# Designing a minibinder for a Penicillium translationally-controlled tumor protein homolog

The target, the translationally-controlled tumor protein homolog from Penicillium: MIIYEDILSGDEILSDTFKITPAKDCPILWETDCRKYLKKKNEDFELAGANPSAEEAGEEGGDDEAVMVHDIEDQFRLVWLKTEEGLKPSKDAFKSHLKSYLKKLMKKLEETGASAESIAEFKSNAPAAMKKIIANYDNYDVLMGASMDGDAMHVLIDFRDDGVTPYATVWKHGFKEVKV

The starting binder, with 94 residues and four helices: GLTAQQARNLLRYMLLMKFLAKDGKAEEAIEKIIEKAKEAFKKLGLSLKDFYREEIPRIKKEIKEAYPGEDDKEDREALRKKIRFLERKLKEAQ

In silico complex, binder last:
Amino acid sequence: MIIYEDILSGDEILSDTFKITPAKDCPILWETDCRKYLKKKNEDFELAGANPSAEEAGEEGGDDEAVMVHDIEDQFRLVWLKTEEGLKPSKDAFKSHLKSYLKKLMKKLEETGASAESIAEFKSNAPAAMKKIIANYDNYDVLMGASMDGDAMHVLIDFRDDGVTPYATVWKHGFKEVKV
Amino acid sequence: GLTAQQARNLLRYMLLMKFLAKDGKAEEAIEKIIEKAKEAFKKLGLSLKDFYREEIPRIKKEIKEAYPGEDDKEDREALRKKIRFLERKLKEAQ
Repeated sequence: MIIYEDILSGDEILSDTFKITPAKDCPILWETDCRKYLKKKNEDFELAGANPSAEEAGEEGGDDEAVMVHDIEDQFRLVWLKTEEGLKPSKDAFKSHLKSYLKKLMKKLEETGASAESIAEFKSNAPAAMKKIIANYDNYDVLMGASMDGDAMHVLIDFRDDGVTPYATVWKHGFKEVKV
Repeated sequence: GLTAQQARNLLRYMLLMKFLAKDGKAEEAIEKIIEKAKEAFKKLGLSLKDFYREEIPRIKKEIKEAYPGEDDKEDREALRKKIRFLERKLKEAQ
């Protein structure tokens, strides 16, 4: 099993248990279909393992709230980048983030000794990938890794052309592979 | 509750978004998140003054290392504006 960690934040973002395919005409963007399901809204799962809420057993009466989650979101504890009112960053703010992110990513690729082929693939395809993502930004939900490092990779969720299948878009070169 | 790393990351990013936001509703929402991050700093015993002090040299290093070329001039200027904002915040926190 391979875990894909964000090379900037170290957050776990994705794994090879997901079917990963390159985006159409954009080899440096990876896509994976997501599944949505209803999950019981609990205290944090590590809280159960840490046993921090046991002494409050009498106060939670009548909460059968459940939320819809994406499988990638749930498995990797991704965090939505939005206000309580549902507002995400503006397109201009996202564009600025993306420029900064891609510069940091290129520097990281060079520092970690990525192959000349990998670097060339990233450089030659980055302008088209940026243009594609920015043009589609209004349709994306934006998530971050568990550390909430907004300067690192954003996971972009949209729907397939069928209008019902959600999928995530991520950066191929933004990962370190960790075998577990 | 936010961890210390999450609180620092959130504040760093939301201050960037505040710099870029120009409409009142988006700016108001961003301010609400900034205040929540500051409250997390208070609960966790983290120093806003230290945060501002540490962030400034980080951005200066980023300008030098990631944005050195002629094609990066506009990006450098945007980051310098962010530095001036943080320097003002550091002065206000004293």

The target site has a helical face, carrying Ala93, Ser96, His97, Ser100 and lysines 99, 103, 104 and 107. Beside it lie two loop regions, one spanning Val79 to Pro89 and the other Met144 to His154.

All structures and binding outcomes here come from prediction, not measurement. Each design makes one swap in the template, the best binder so far.

## Glutamine 6 to leucine

Problem: Does a hydrophobic side chain suit this position in binder helix 1?

Solution: Predicted binding is greatly reduced, and the template stays. Gln6 hydrogen-bonds to the backbone of target Ala146 and rests against Ser147 and Met148. With leucine, the binder cannot be placed reliably, so a preference for polarity here is only an inference.

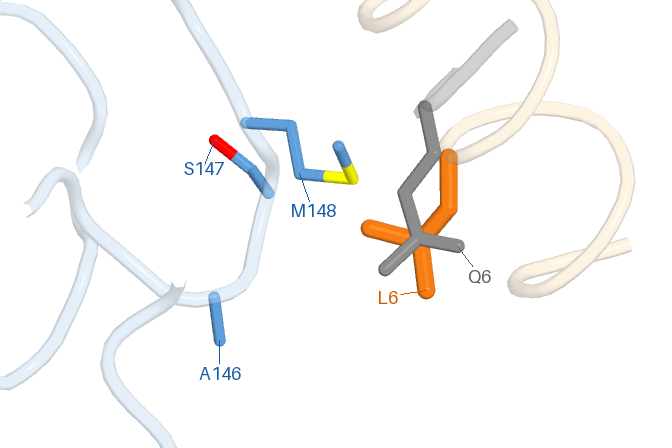
Glutamine 6 to leucine, with the old side chain gray, the new one orange, and target Ala146, Ser147 and Met148 blue. Each close-up shows one of several predicted models, with close polar atoms joined by dashes; a bond that most other predictions lack is treated as absent in the text.

## Alanine 66 to isoleucine

Problem: What does a larger, branched side chain do in binder helix 3?

Solution: This design is predicted to bind far better and becomes the template. Ala66 only grazes target Lys103, whereas isoleucine lies against Lys103, Lys104 and Lys107. Covering the lysines' hydrocarbon stems probably outweighs the loss of binder Glu62's hydrogen bond to target Ser100 and binder Glu65's salt bridge to target Lys107.

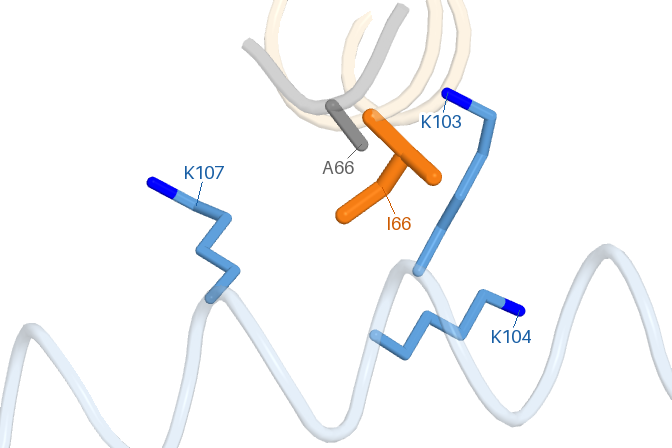
Alanine 66 to isoleucine, with target Lys103, Lys104 and Lys107.

## Aspartate 71 to glutamate

Problem: Does the length of this acid in binder helix 4 matter?

Solution: The swap is predicted to be neutral and is not kept. Asp71 has no stable target partner, and glutamate only just reaches target Lys103, forming no salt bridge.

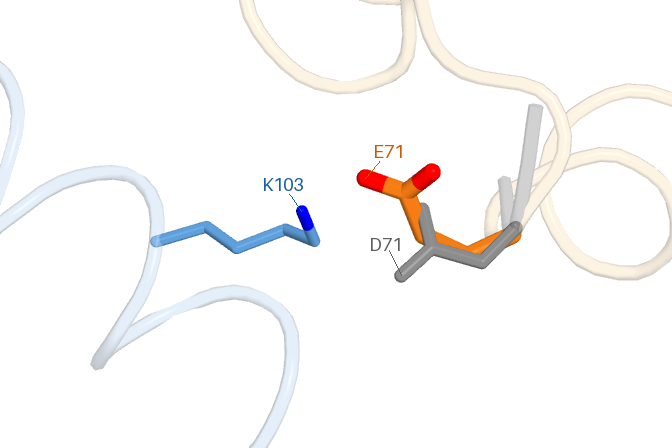
Aspartate 71 to glutamate, near target Lys103.

## Alanine 29 to glycine

Problem: What follows from removing a methyl group in binder helix 2?

Solution: Predicted binding is essentially unchanged, so alanine stays. Ala29 sits against target Thr83, which glycine hardly reaches. Changes elsewhere may cancel: binder Tyr13 gains contacts with target Met144 and His154, while binder Leu2 and Leu10 leave target Phe45.

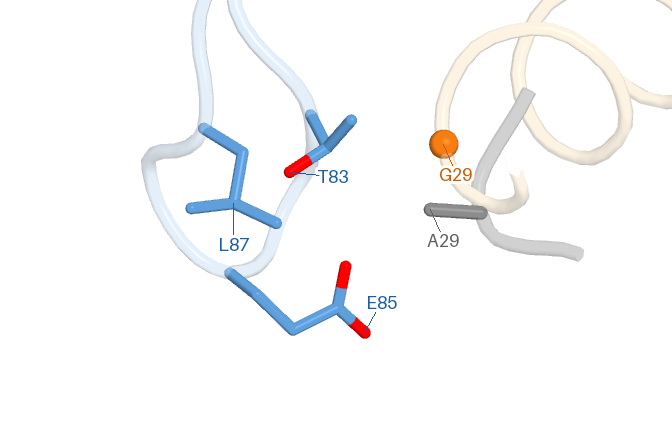
Alanine 29 to glycine, with target Thr83, Glu85 and Leu87.

## Tyrosine 13 to arginine

Problem: How does a positive charge compare with an aromatic ring in binder helix 1?

Solution: Arginine is predicted to be strongly deleterious, and tyrosine remains. Both contact target Leu81 and Gly150, and arginine even adds a hydrogen bond to the Gly150 backbone, so the local contacts do not explain the drop. A ring may suit Leu81 better than a charge does, and binder Leu2 and Leu10 also lose target Phe45.

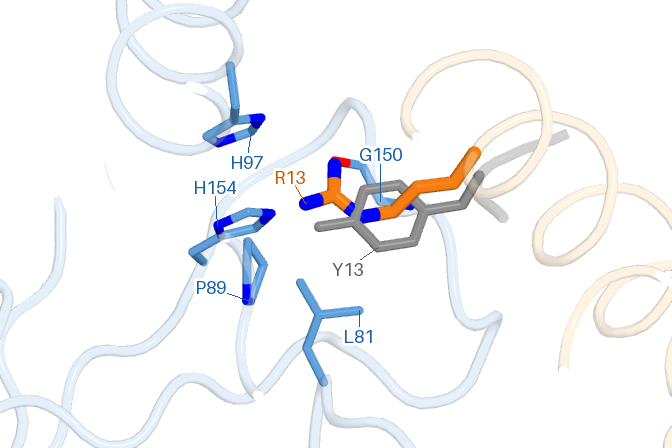
Tyrosine 13 to arginine, among target Leu81, Pro89, His97, Gly150 and His154.

## Asparagine 9 to tryptophan

Problem: What happens when a large ring replaces a small amide in binder helix 1?

Solution: The design is predicted to bind far worse and is set aside. Asn9 hydrogen-bonds to the backbone of target Ser147 and touches Met148 and Asp149. Tryptophan yields no dependable model of the complex, plausibly because it is too bulky to sit so near this loop.

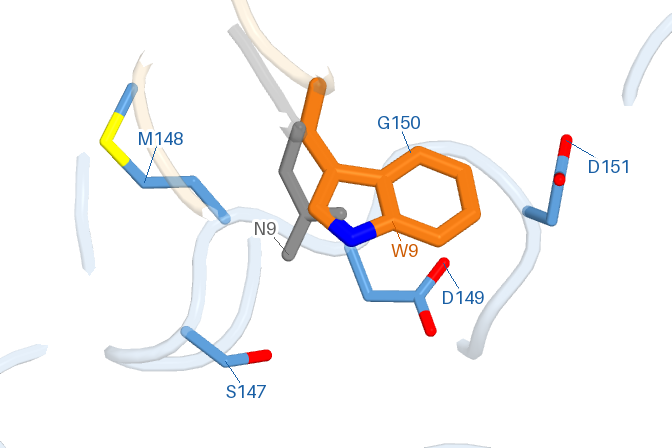
Asparagine 9 to tryptophan, beside target Ser147 through Asp151.

## Methionine 14 to glycine

Problem: What is the effect of removing this side chain from binder helix 1?

Solution: Predicted binding is improved, and Gly14 enters the template. Met14 only brushes target Leu81, and glycine has no lasting contact, but the binder shifts. Binder Met17 now meets target Ser96 and His97, and binder Glu27 hydrogen-bonds to the backbone of target Ser90. Binder Leu2 and Leu10 lose target Phe45, and binder Ala29 leaves target Thr83. The benefit probably comes from this new seating.

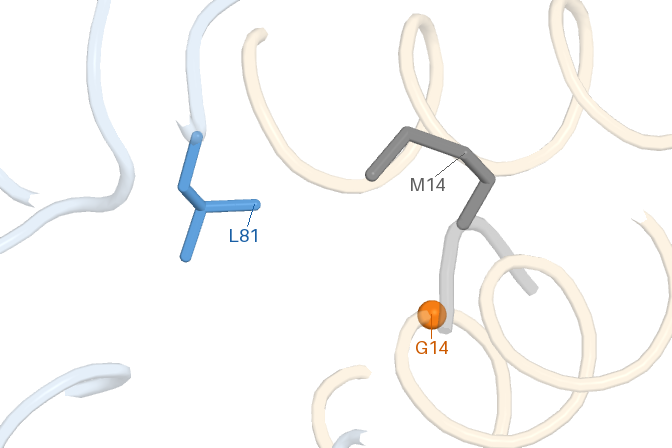
Methionine 14 to glycine, near target Leu81.

## Leucine 16 to lysine

Problem: How does a lysine in binder helix 1 fare near target Lys104?

Solution: The swap is predicted to be beneficial and is carried forward. Leu16 scarcely reaches target Ser100 and Lys104, while lysine hydrogen-bonds to Ser100 and forms a salt bridge with target Asp151. These bonds appear to outweigh both the nearby positive charge and lost packing between binder Ile66 and target Lys107, and between binder Tyr67 and target Lys103.

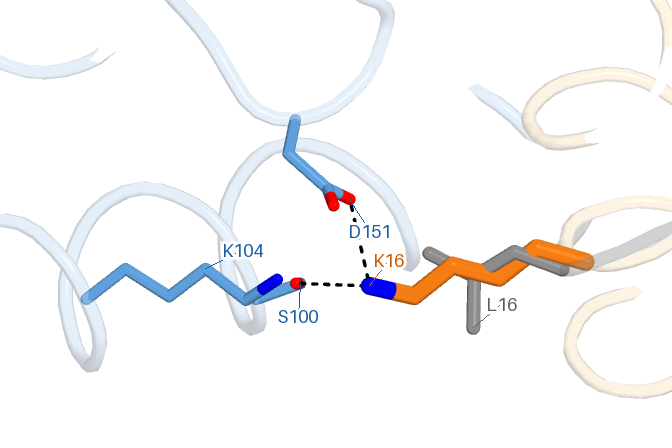
Leucine 16 to lysine, with target Ser100, Lys104 and Asp151.

## Alanine 29 to glycine, with Gly14 and Lys16

Problem: How does this helix 2 swap behave in the current template?

Solution: This time the design is predicted to bind worse, so Ala29 is retained. Its methyl group now rests on target Leu87, whereas glycine only skims target Thr83. Losing that hydrophobic contact is the likely cost, which suggests that a swap's effect depends on how the binder sits.

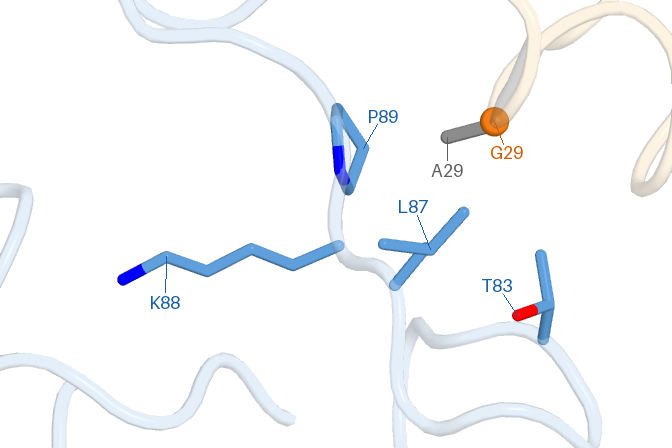
Alanine 29 to glycine, with target Thr83, Leu87, Lys88 and Pro89.

## Asparagine 9 to serine

Problem: What does a smaller polar residue do here in binder helix 1?

Solution: Predicted binding is about unchanged, and the template keeps Asn9. Serine still touches target Met148 but gives up Asp149 and the hydrogen bond to the Ser147 backbone. That bond seems dispensable, which fits bulk being tryptophan's problem.

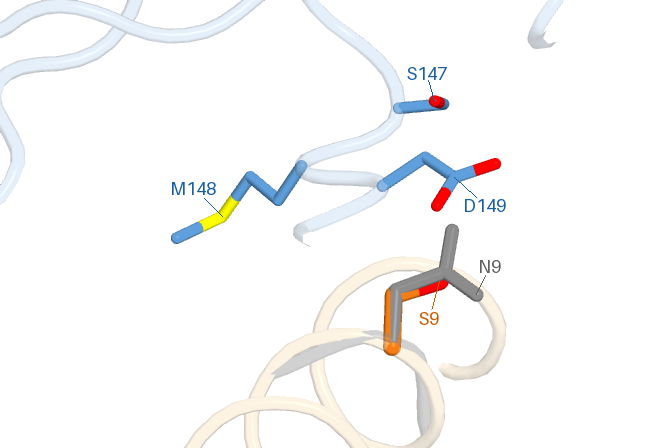
Asparagine 9 to serine, beside target Ser147, Met148 and Asp149.

## Glutamine 6 to threonine

Problem: How does a short hydroxyl-bearing side chain compare with this amide in binder helix 1?

Solution: Threonine is predicted to be neutral and is not adopted. It loses the hydrogen bond to target Ala146 but stays against Ser147 and Met148. Leucine's penalty therefore probably reflects its shape or hydrophobicity more than the missing bond.

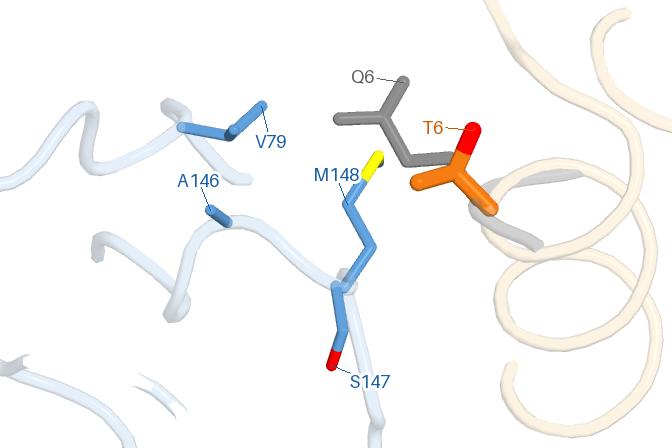
Glutamine 6 to threonine, with target Val79, Ala146, Ser147 and Met148.

## Glutamate 65 to aspartate

Problem: What comes of shortening this acid in binder helix 3?

Solution: The swap leaves predicted binding much the same, and Glu65 stays. Glutamate leans on target Lys107, which aspartate hardly meets, and binder Arg58 loses its salt bridge to target Asp151. Neither contact appears decisive.

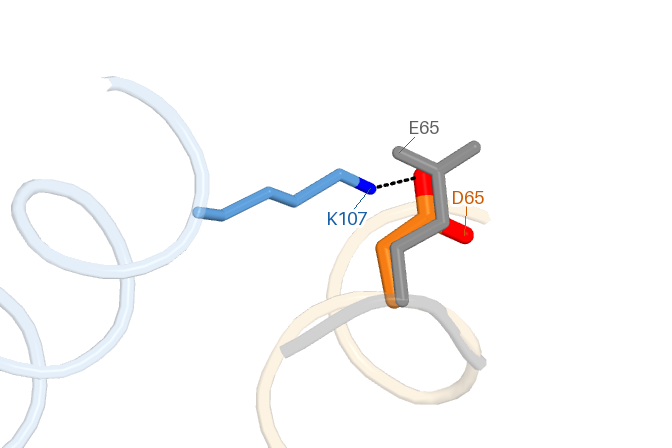
Glutamate 65 to aspartate, near target Lys107.

## Glutamine 5 to serine

Problem: Does side-chain size matter near the start of binder helix 1?

Solution: The predicted effect is neutral, so the template stands. Both residues make only glancing contact with target Ser147, suggesting a peripheral position.

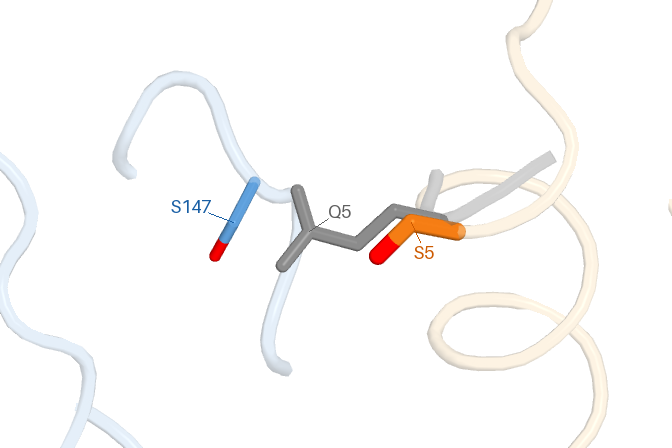
Glutamine 5 to serine, near target Ser147.

## Isoleucine 66 to tryptophan

Problem: How does a broad ring in binder helix 3 fare against the target's lysines?

Solution: This design is predicted to bind about as well, and Ile66 remains. In this template, isoleucine covers target Lys103 and Lys104. Tryptophan adds Lys107 and a backbone hydrogen bond with Lys103. Losses elsewhere may offset this, as binder Gln6 and Leu20 stop packing against target Ser147 and Ser96, respectively.

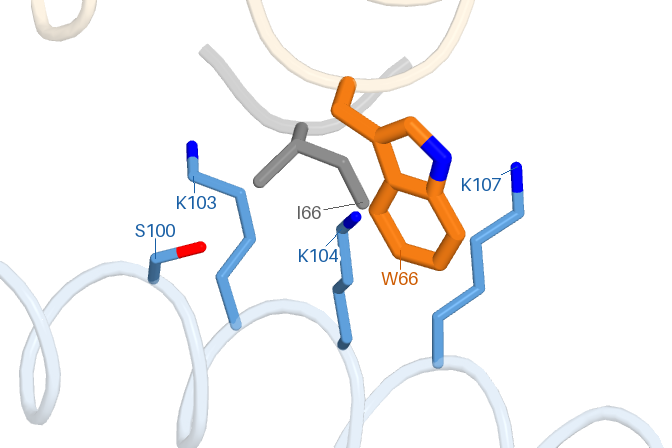
Isoleucine 66 to tryptophan, with target Ser100, Lys103, Lys104 and Lys107.

## Alanine 29 to phenylalanine

Problem: What does an aromatic ring do at this position in binder helix 2?

Solution: Phenylalanine is predicted to be neutral and is left out. Where alanine meets only target Leu87, the ring spreads over Leu81 to Thr83 and Leu87 to Pro89. However, binder Tyr13 and Ile30 lose target Pro89, and binder Leu20 loses target Ser96, so it seems to trade one set of contacts for another.

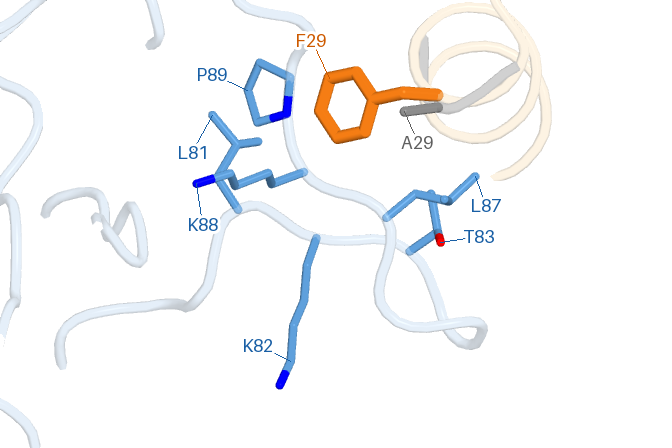
Alanine 29 to phenylalanine, with target Leu81 to Thr83 and Leu87 to Pro89.

## The final design and what the target favors

The best design combines alanine 66 to isoleucine, methionine 14 to glycine and leucine 16 to lysine. It is predicted to bind far better than the start, with a confidently modelled interface.

Its sequence: GLTAQQARNLLRYGLKMKFLAKDGKAEEAIEKIIEKAKEAFKKLGLSLKDFYREEIPRIKKEIKEIYPGEDDKEDREALRKKIRFLERKLKEAQ

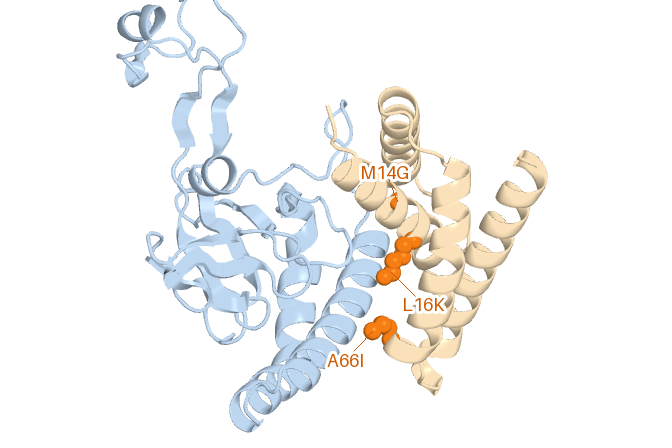
The final complex, with the target pale blue, the binder pale orange and the side chains that differ from the start as orange spheres.

On the target's helical face, the predictions favor a substantial hydrophobic side chain at binder position 66, covering the lysine stems. Isoleucine is enough. They also favor lysine at binder position 16, linking target Ser100 and Asp151, and glycine over methionine at 14, apparently because the binder settles differently. Binder Glu62, Asp72 and Asp75 pair with target lysines, though no swap tests them.

Along the target's loops, the predictions favor polar residues of modest size at binder positions 6 and 9, tyrosine at 13, and at least a methyl group at 29 once it faces target Leu87. They argue against leucine at 6, tryptophan at 9 and arginine at 13. The swaps tried at 5, 65 and 71 change little, and large rings at 29 or 66 add local contacts without improving predicted binding.